The target was an alpha/beta hydrolase family protein.

Target sequence: MKIADVYKEIEIYIDNISLNGKLRIPENMECKGIILFSHGSGSSRLSNRNNFIANLLLDEGYASLLIDLLTTEEDLVYENRFDIDLLTDRLLKVTKWVRNYKHTKHLPIALFGASCGAASALNAAAYLGNKIKAVVLRSGRPDLVTYSLMYITAPTLFIVGGNDQVVVELNKRAKDQLKCHSELKIIEGASHLFTEIGKLEIVTKLSNSWFDKYLNNKVLY

Starting minibinder sequence: VHMTPAEKVQGERLLKESMARFKASGDLTGVAQFVMRQTADLTDDVRDHLLWMFYDMLEDWEDAN

Co-folded model of the target and the binder:
Amino acid sequence: MKIADVYKEIEIYIDNISLNGKLRIPENMECKGIILFSHGSGSSRLSNRNNFIANLLLDEGYASLLIDLLTTEEDLVYENRFDIDLLTDRLLKVTKWVRNYKHTKHLPIALFGASCGAASALNAAAYLGNKIKAVVLRSGRPDLVTYSLMYITAPTLFIVGGNDQVVVELNKRAKDQLKCHSELKIIEGASHLFTEIGKLEIVTKLSNSWFDKYLNNKVLY
Amino acid sequence: VHMTPAEKVQGERLLKESMARFKASGDLTGVAQFVMRQTADLTDDVRDHLLWMFYDMLEDWEDAN
């Protein structure tokens, strides 16, 4: 059965600029938390891969926010797409907005970072501490933020395609530098974008399992 | 990463060729291997930077198409 792709277009006002986003909140079921997506360079809230993941997570009871980290004008300056300090600052301010928005302020927060957006997500997690409950990274660039890795406390999952060997090695080295609980999942036969049949579904399943584990602390013995 | 002017010209040519190869083949793994082979004489930092620039171009193109 096909899962309906539902979302709300929103504008988030930060520091006299507005950023466009897609907000998904589960209806007719308990919302387990909200996943903030940190898109890669050259990408946006319109990322087909991030929207696919967010839509499937919605069916599993997770809200999500896909937000442009740059304005249209800023994105025209190619160097801004790689300005990790700027992108981190934007993600921190978006996180603050989520923590104050009436429909999301009560939700535990996790981050999903893709490619270069993984660096911003890791920096944000290091800064925000226990306000971030989990981090998942797809084909990430943790090498851009090695200086932050020792400060991250959120459980962190690295997901990398097996055919993406440069990225595999970068993520292995980053995992070795983390002090928090972390896992690396290598998906055989997958490339950088996980476009091969079934592979993006596997990314989503692994992400869902990670979020279920760390955004839901109702397991009492 | 610092790139010399010559490396920037080489990189621009490589990125255009790599995108053309991907559009023709759909083989991202193979094109990524091509990028790695064409940059074997560059420092690891420059080589990796060019690979990431290719991924950036590809993601931008796929979002638009």

All structures and binding effects described here were predicted by computation, and none was measured in an experiment.

## Candidate 1: Y55S+D56L

In this candidate, Y55S+D56L was predicted to make the binder far less sticky toward the target. The starting design remained the template, the best design so far on which each candidate was built. On its helix 3, Y55 had hydrogen-bonded to target D164 and rested against H192, while D56 had formed a salt bridge with target R81 and hydrogen bonds with S41 and Y78. Serine removed the ring and leucine the charge, and the variant could not be placed reliably on the target.

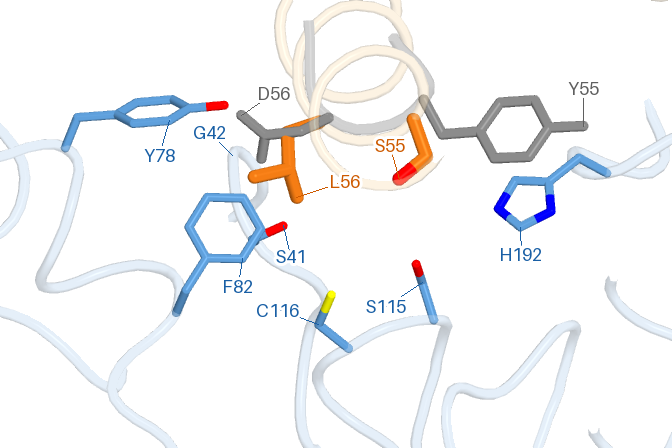
Y55S+D56L laid onto the template's pose near target S41, Y78, F82 and H192, with old side chains gray, new ones orange and target residues blue. Each close-up shows one of several predicted models, with close polar atoms joined by dashes; the text counts only contacts that most of the models share.

## Candidate 2: M36Y+M53V

With M36Y+M53V in place, the binder underperformed the template in predicted binding. M36 on binder helix 2 had touched target V166, and M53 on helix 3 had touched target Y78. A rigid ring and a short, branched side chain may have fitted less well than the flexible methionines, but the modelled complex was too uncertain to show this, and neither change was tried alone.

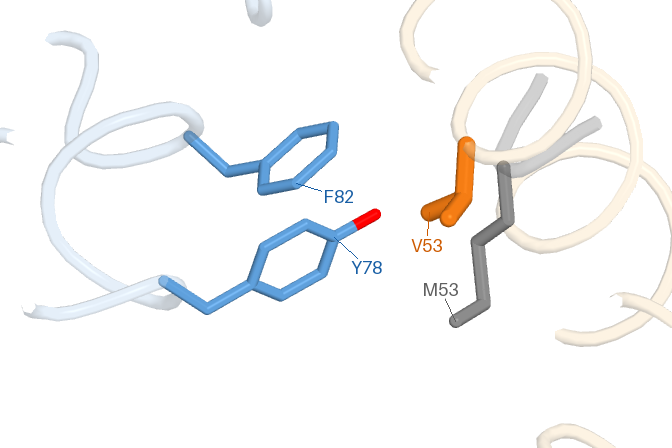
M53V beside target Y78 and F82.

## Candidate 3: E59W

Once E59W was made, the binder was predicted to hold the target more loosely. E59, on binder helix 3, had paired with the positive charge of target R49 and hydrogen-bonded to S43. No dependable binding mode emerged for the variant, so it was only an inference that a bulky, neutral indole suited this polar spot poorly.

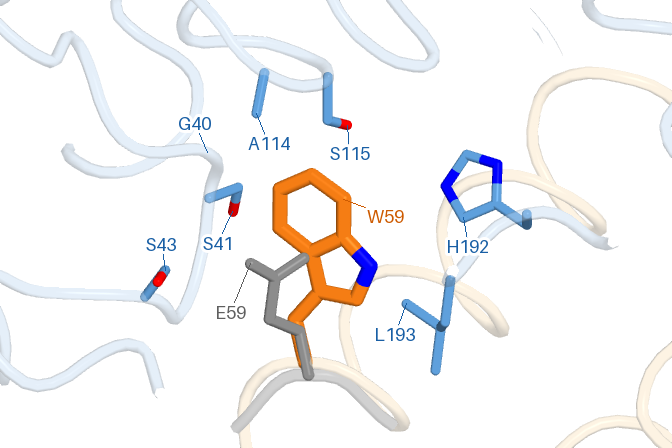
E59W among target S41, S43, S115, H192 and L193.

## Candidate 4: Y55S

For Y55S alone, predicted binding went down sharply, and the binder again had no trustworthy placement. Serine kept a hydroxyl but was probably too short to reach target D164, and it offered no ring to lay against H192. This change was enough for a large loss, which left the effect of D56L in the first candidate unknown.

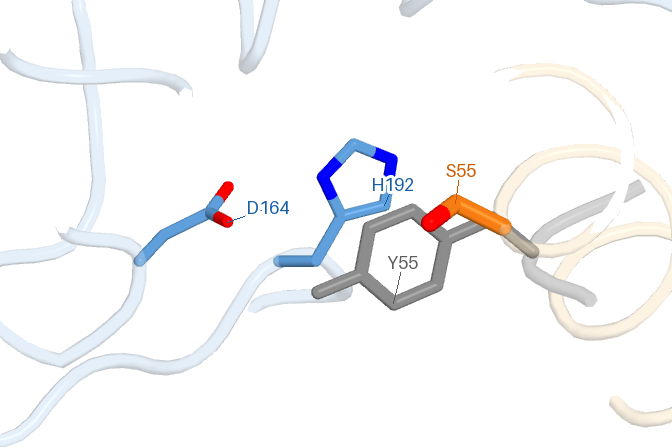
Y55S with target D164 and H192.

## Candidate 5: D48Y

Introducing D48Y into the binder greatly increased its predicted affinity for the target. The aspartate on helix 3 had made no lasting contact, whereas the tyrosine lay against target R141, V166 and L170. An aromatic ring can cover both aliphatic side chains and the flat end of an arginine, so the gain probably came from burying surface that a short, charged residue could not use. This candidate became the template.

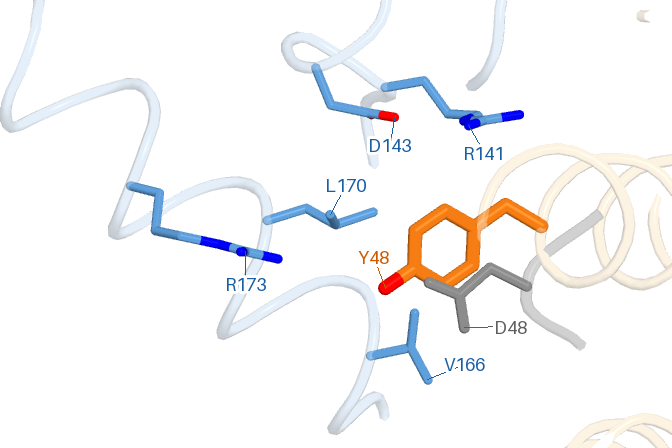
D48Y near target R141, D143, V166, L170 and R173.

## Candidate 6: W52Y+E59W

Here W52Y+E59W rendered the modelled binder less sticky than the new template. W52, on binder helix 3, had occupied a pocket lined by target S115, C116, R141, V167, L170 and H192, with a hydrogen bond to S115. Tyrosine gave up that bond and the L170 contact, bonding instead to the target backbone at S139 and G140. Binder W59 spread over target S43, S47, R49 and L193 but could not keep the salt bridge to R49. Either change could have caused the decline, although E59W had already fared poorly alone.

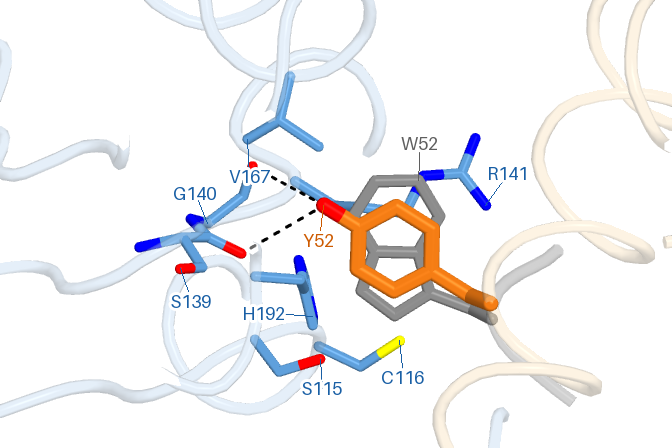
W52Y surrounded by target S115, C116, S139, G140, R141, V167 and H192.

## Candidate 7: D56Y+D60S

With D56Y+D60S in place, the binder fell short of the template in computed binding. Both aspartates, a turn apart on helix 3, had formed salt bridges with target R81. Binder Y56 touched target S41, G42, Y78, R81 and F82 but lacked the old hydrogen bonds to S41 and Y78, and binder S60 only grazed target G42. Binder L28 gained a contact with target H192, yet the added packing apparently did not make up for leaving R81 without its acidic partners.

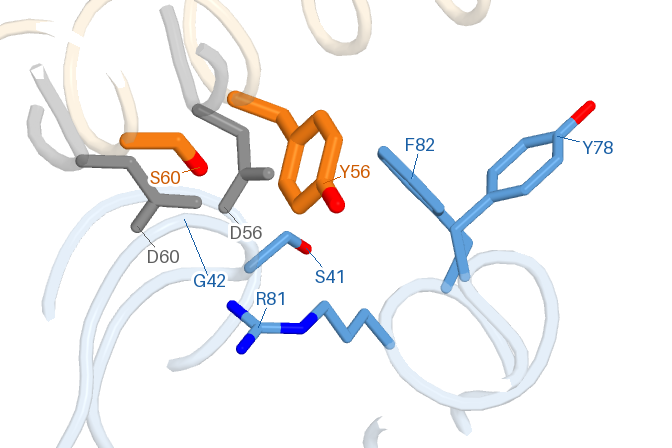
D56Y+D60S facing target S41, G42, Y78, R81 and F82.

## Candidate 8: W52F+D63N

Once W52F+D63N was made, the binder was predicted to hold the target more tightly. Phenylalanine retained the pocket contacts with target S115, C116, R141, V167 and H192, though not the L170 contact or the hydrogen bond to S115. Near the end of binder helix 3, N63 kept a hydrogen bond to the backbone of target N48 but lost the one to its side chain, and binder E59 lost its packing against target R49. These losses did not explain the improvement, which could not be assigned to either change. Both joined D48Y in the template.

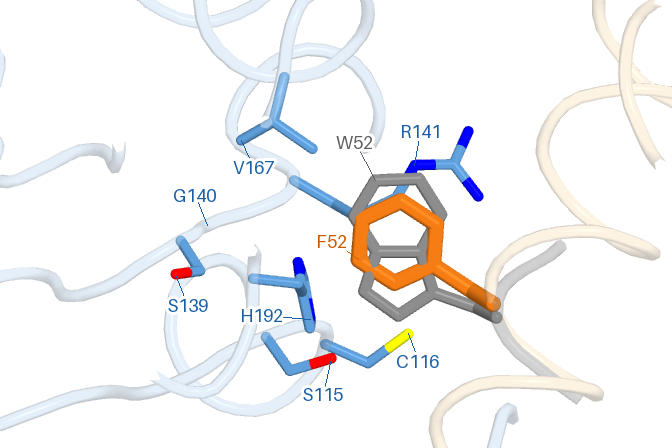
W52F among target S115, C116, R141, V167 and H192.

## Candidate 9: F52Y+D60H

For F52Y+D60H, predicted binding went down. Binder Y52 kept the phenylalanine's contacts and added hydrogen bonds to the backbone of target S139 and G140. Binder H60 lost the salt bridge to target R81 and scarcely reached G42. The missing charge pair was a plausible cause, as was the cost of removing water from a buried hydroxyl, but the paired changes left the question open.

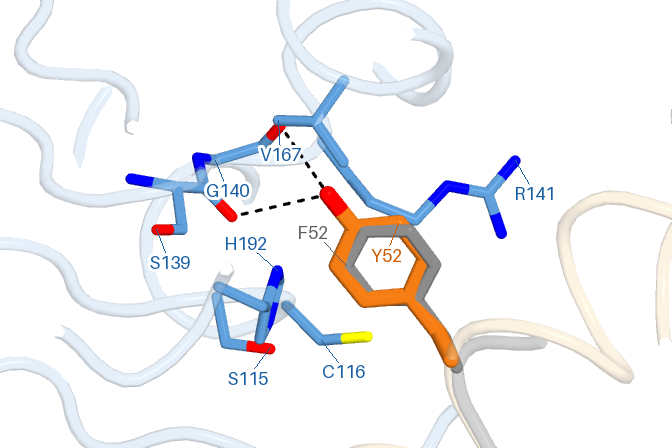
F52Y near target S115, S139, G140, R141 and H192.

## Candidate 10: D60E

Introducing D60E left the binder's predicted affinity about unchanged, and the template kept D60. The longer acid still paired with target R81. Elsewhere, binder N63 gained a hydrogen bond to target N48, while binder F52 and D56 lost contact with target S115 and Y78, respectively. The result suggested that charge mattered more than length at position 60.

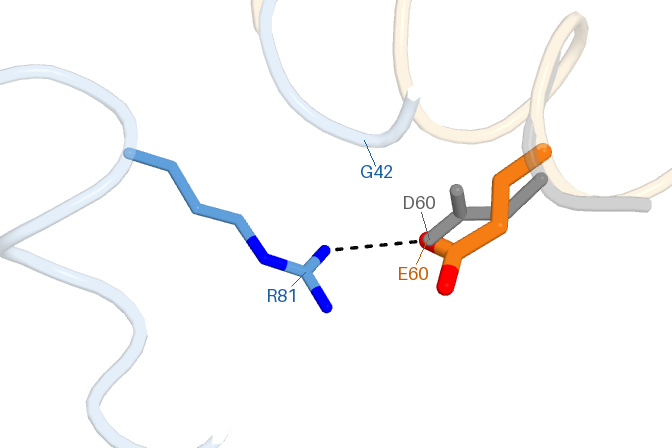
D60E beside target G42 and R81.

## Candidate 11: E62R

In this candidate, E62R made the binder less sticky toward the target in the prediction. E62, late in binder helix 3, had formed a salt bridge with target R49. Arginine put a positive charge close to that same residue, probably turning an attraction into a repulsion.

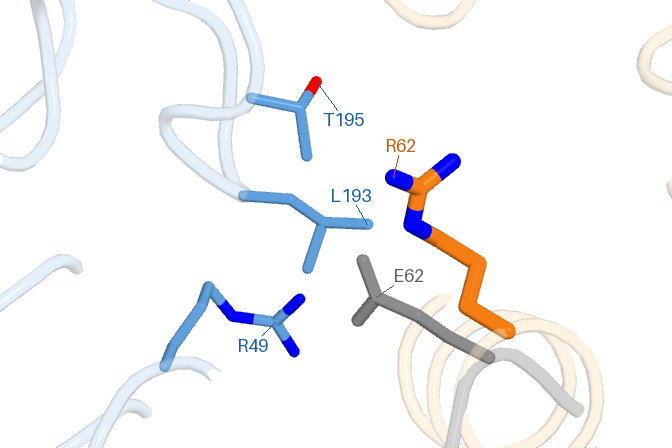
E62R with target R49, L193 and T195.

## Candidate 12: F52T+E62G

With F52T+E62G in place, the binder was predicted to perform far below the template. T52 touched target F82 and C116 and hydrogen-bonded to R141, but no longer reached S115, V167 or H192. Binder G62 had no side chain to pair with target R49. The binder also shifted: its L28 and Y48 came away from target L193 and V166, respectively, while its T29 and Y55 found new contacts. An underfilled pocket was a likely cause, though glycine may also have weakened the helix.

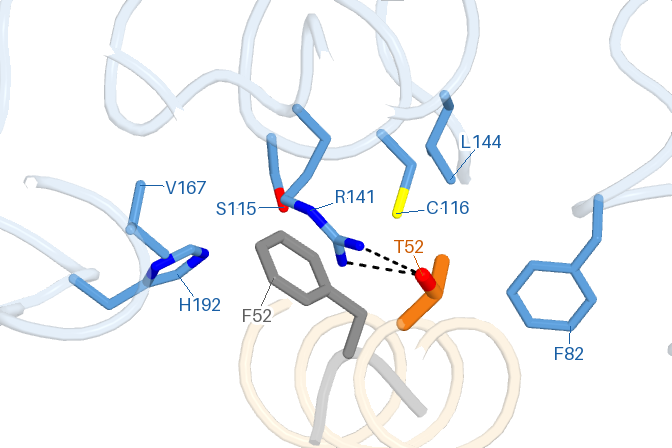
F52T among target F82, S115, C116, R141, V167 and H192.

## Candidate 13: R37E

Once R37E was made, the binder was expected to bind much as before. Neither residue at this helix 2 position stayed in contact with the target, which probably explained why even a charge reversal mattered so little. The change was not carried forward.

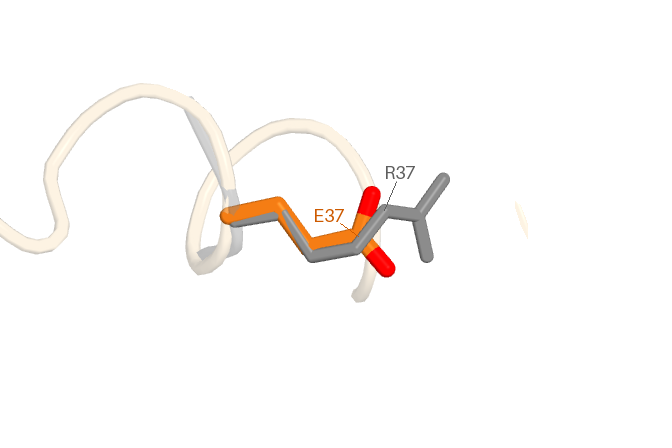
R37E, with no target residue near enough to be drawn.

## Candidate 14: L58A

For L58A, predicted binding went up. The leucine on binder helix 3 had leaned on target L193, which alanine hardly reached. New contacts appeared along the same helix: binder H49 hydrogen-bonded to target E79, and target Y78 gained packing from binder M57 and a hydrogen bond from binder D60. In exchange, binder D56 lost its hydrogen bond to Y78, and binder F52 lost contact with target C116. The smaller side chain, which also favors a helix, may have let helix 3 settle better against the target. L58A entered the template.

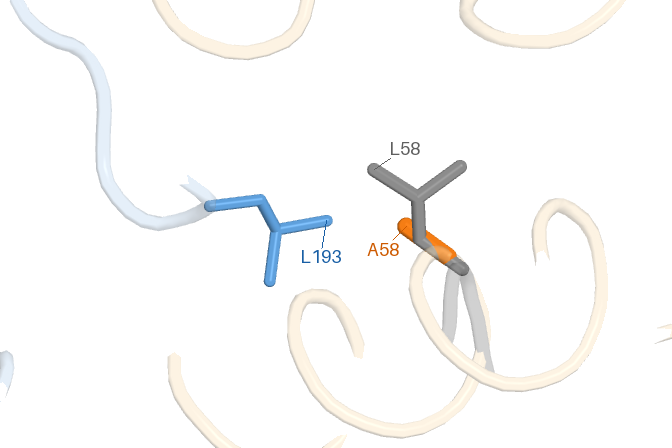
L58A next to target L193.

## Candidate 15: E59D

Introducing E59D left computed affinity essentially where it was, so the template retained E59. The shorter acid preserved both the salt bridge to target R49 and the contact with L193. Binder Y55 gained packing against target D164, while binder E62 lost its own bridge to R49. One acidic partner seemed to be enough for that arginine.

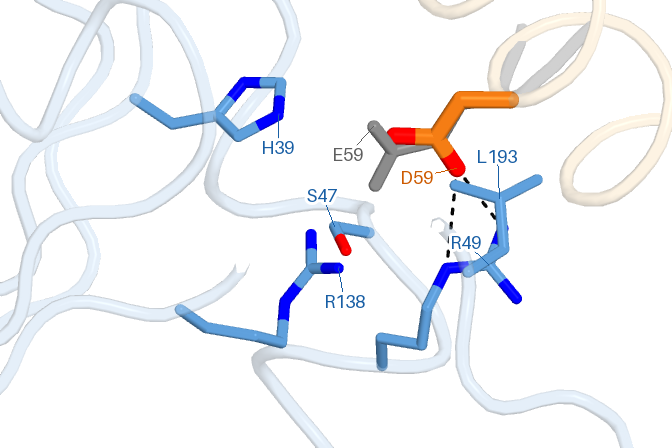
E59D near target H39, S47, R49, R138 and L193.

## Candidate 16: T29E+L51Y

Here T29E+L51Y rendered the modelled binder far less sticky toward the target. On binder helix 2, T29 had touched target N163, whereas E29 hydrogen-bonded to S191. On helix 3, Y51 kept the leucine's contact with target V166 and added a hydrogen bond to D164, while binder Y55 lost its bond to that aspartate. Binder L28 and H49 also lost their links to target H192 and E79, respectively, despite new packing elsewhere. Y51 may have displaced Y55 as the partner of D164, but neither change was tested separately.

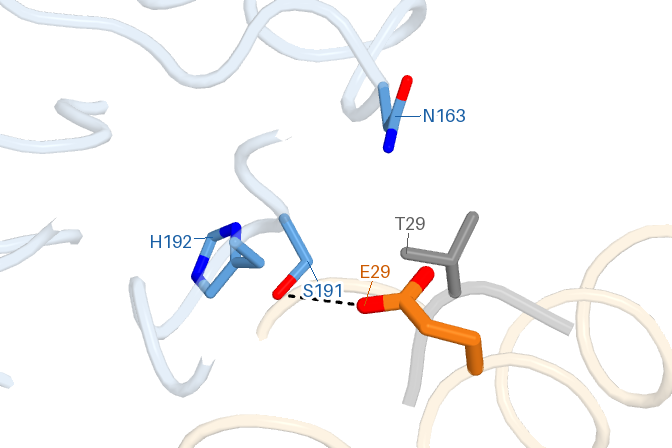
T29E beside target N163, S191 and H192.

## Candidate 17: E62L

With E62L in place, the binder roughly matched the template in predicted binding, and the change was not kept. Leucine gave up the salt bridge to target R49 and only brushed the nearby surface. Binder N63 picked up a hydrogen bond to R49, while binder H49 lost its bond to target E79. The bridge from position 62 thus looked dispensable, suggesting that E62R had suffered mainly from repulsion.

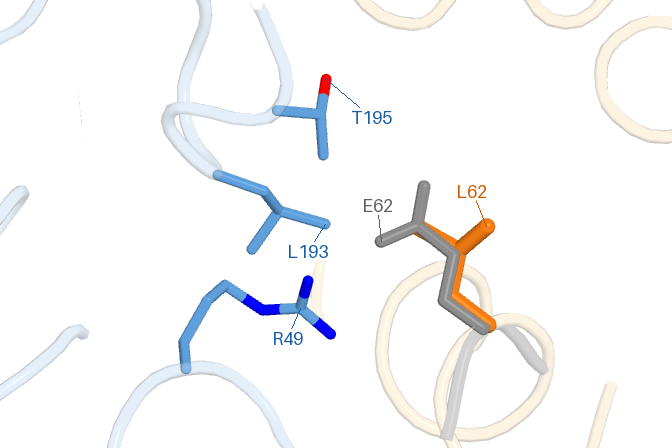
E62L facing target R49, L193 and T195.

## Candidate 18: H49F

Once H49F was made, the binder was predicted to hold the target about as tightly as before. On binder helix 3, H49 had hydrogen-bonded to target E79 and rested against F82, and phenylalanine kept only the F82 contact. The hydrogen bond may have been worth little, or the more hydrophobic ring may have offset its loss. The template kept H49.

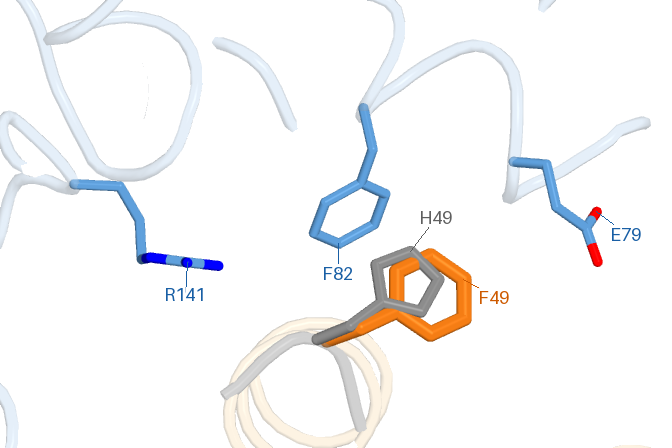
H49F with target E79, F82 and R141.

## The final design and the target's preferences

The best design overall was candidate 14, which carried D48Y+W52F+L58A+D63N and was predicted to bind far better than the starting design, with a confidently modelled interface.

Final sequence: VHMTPAEKVQGERLLKESMARFKASGDLTGVAQFVMRQTADLTDDVRYHLLFMFYDMAEDWENAN

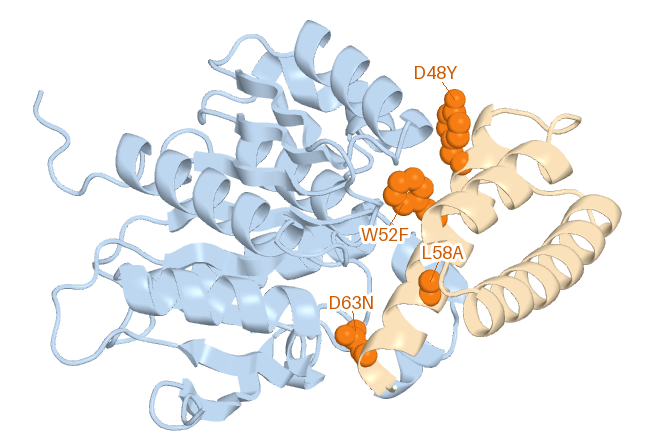
The whole final complex, with the target pale blue, the binder pale orange and side chains that differ from the start as orange spheres.

The predictions favored an interface carried by binder helix 3, supported by L28, T29 and M36 on helix 2. Its center was aromatic: Y48 covered target V166 and L170, F52 filled the pocket between target F82, S115, R141, V167 and H192, and Y55 bonded to target D164 while resting on H192. Single changes supported the two tyrosines, whereas F52 was favored only together with N63, which bonded to target N48. At binder position 58, alanine was preferred to leucine.

Around this center, the predictions favored acids at binder positions 56 and 60 opposite target R81, and at 59 opposite target R49. Either aspartate or glutamate served at 59 and 60, and the binder tolerated R37E, H49F and E62L. The changes to avoid were shrinking Y55 to serine, putting tryptophan at 59 and placing a positive charge at 62. On the less direct evidence of paired changes, the predictions also disfavored a small residue at 52, M36Y+M53V, removal of the acids facing target R81, and T29E+L51Y, which cost Y55 its bond to target D164.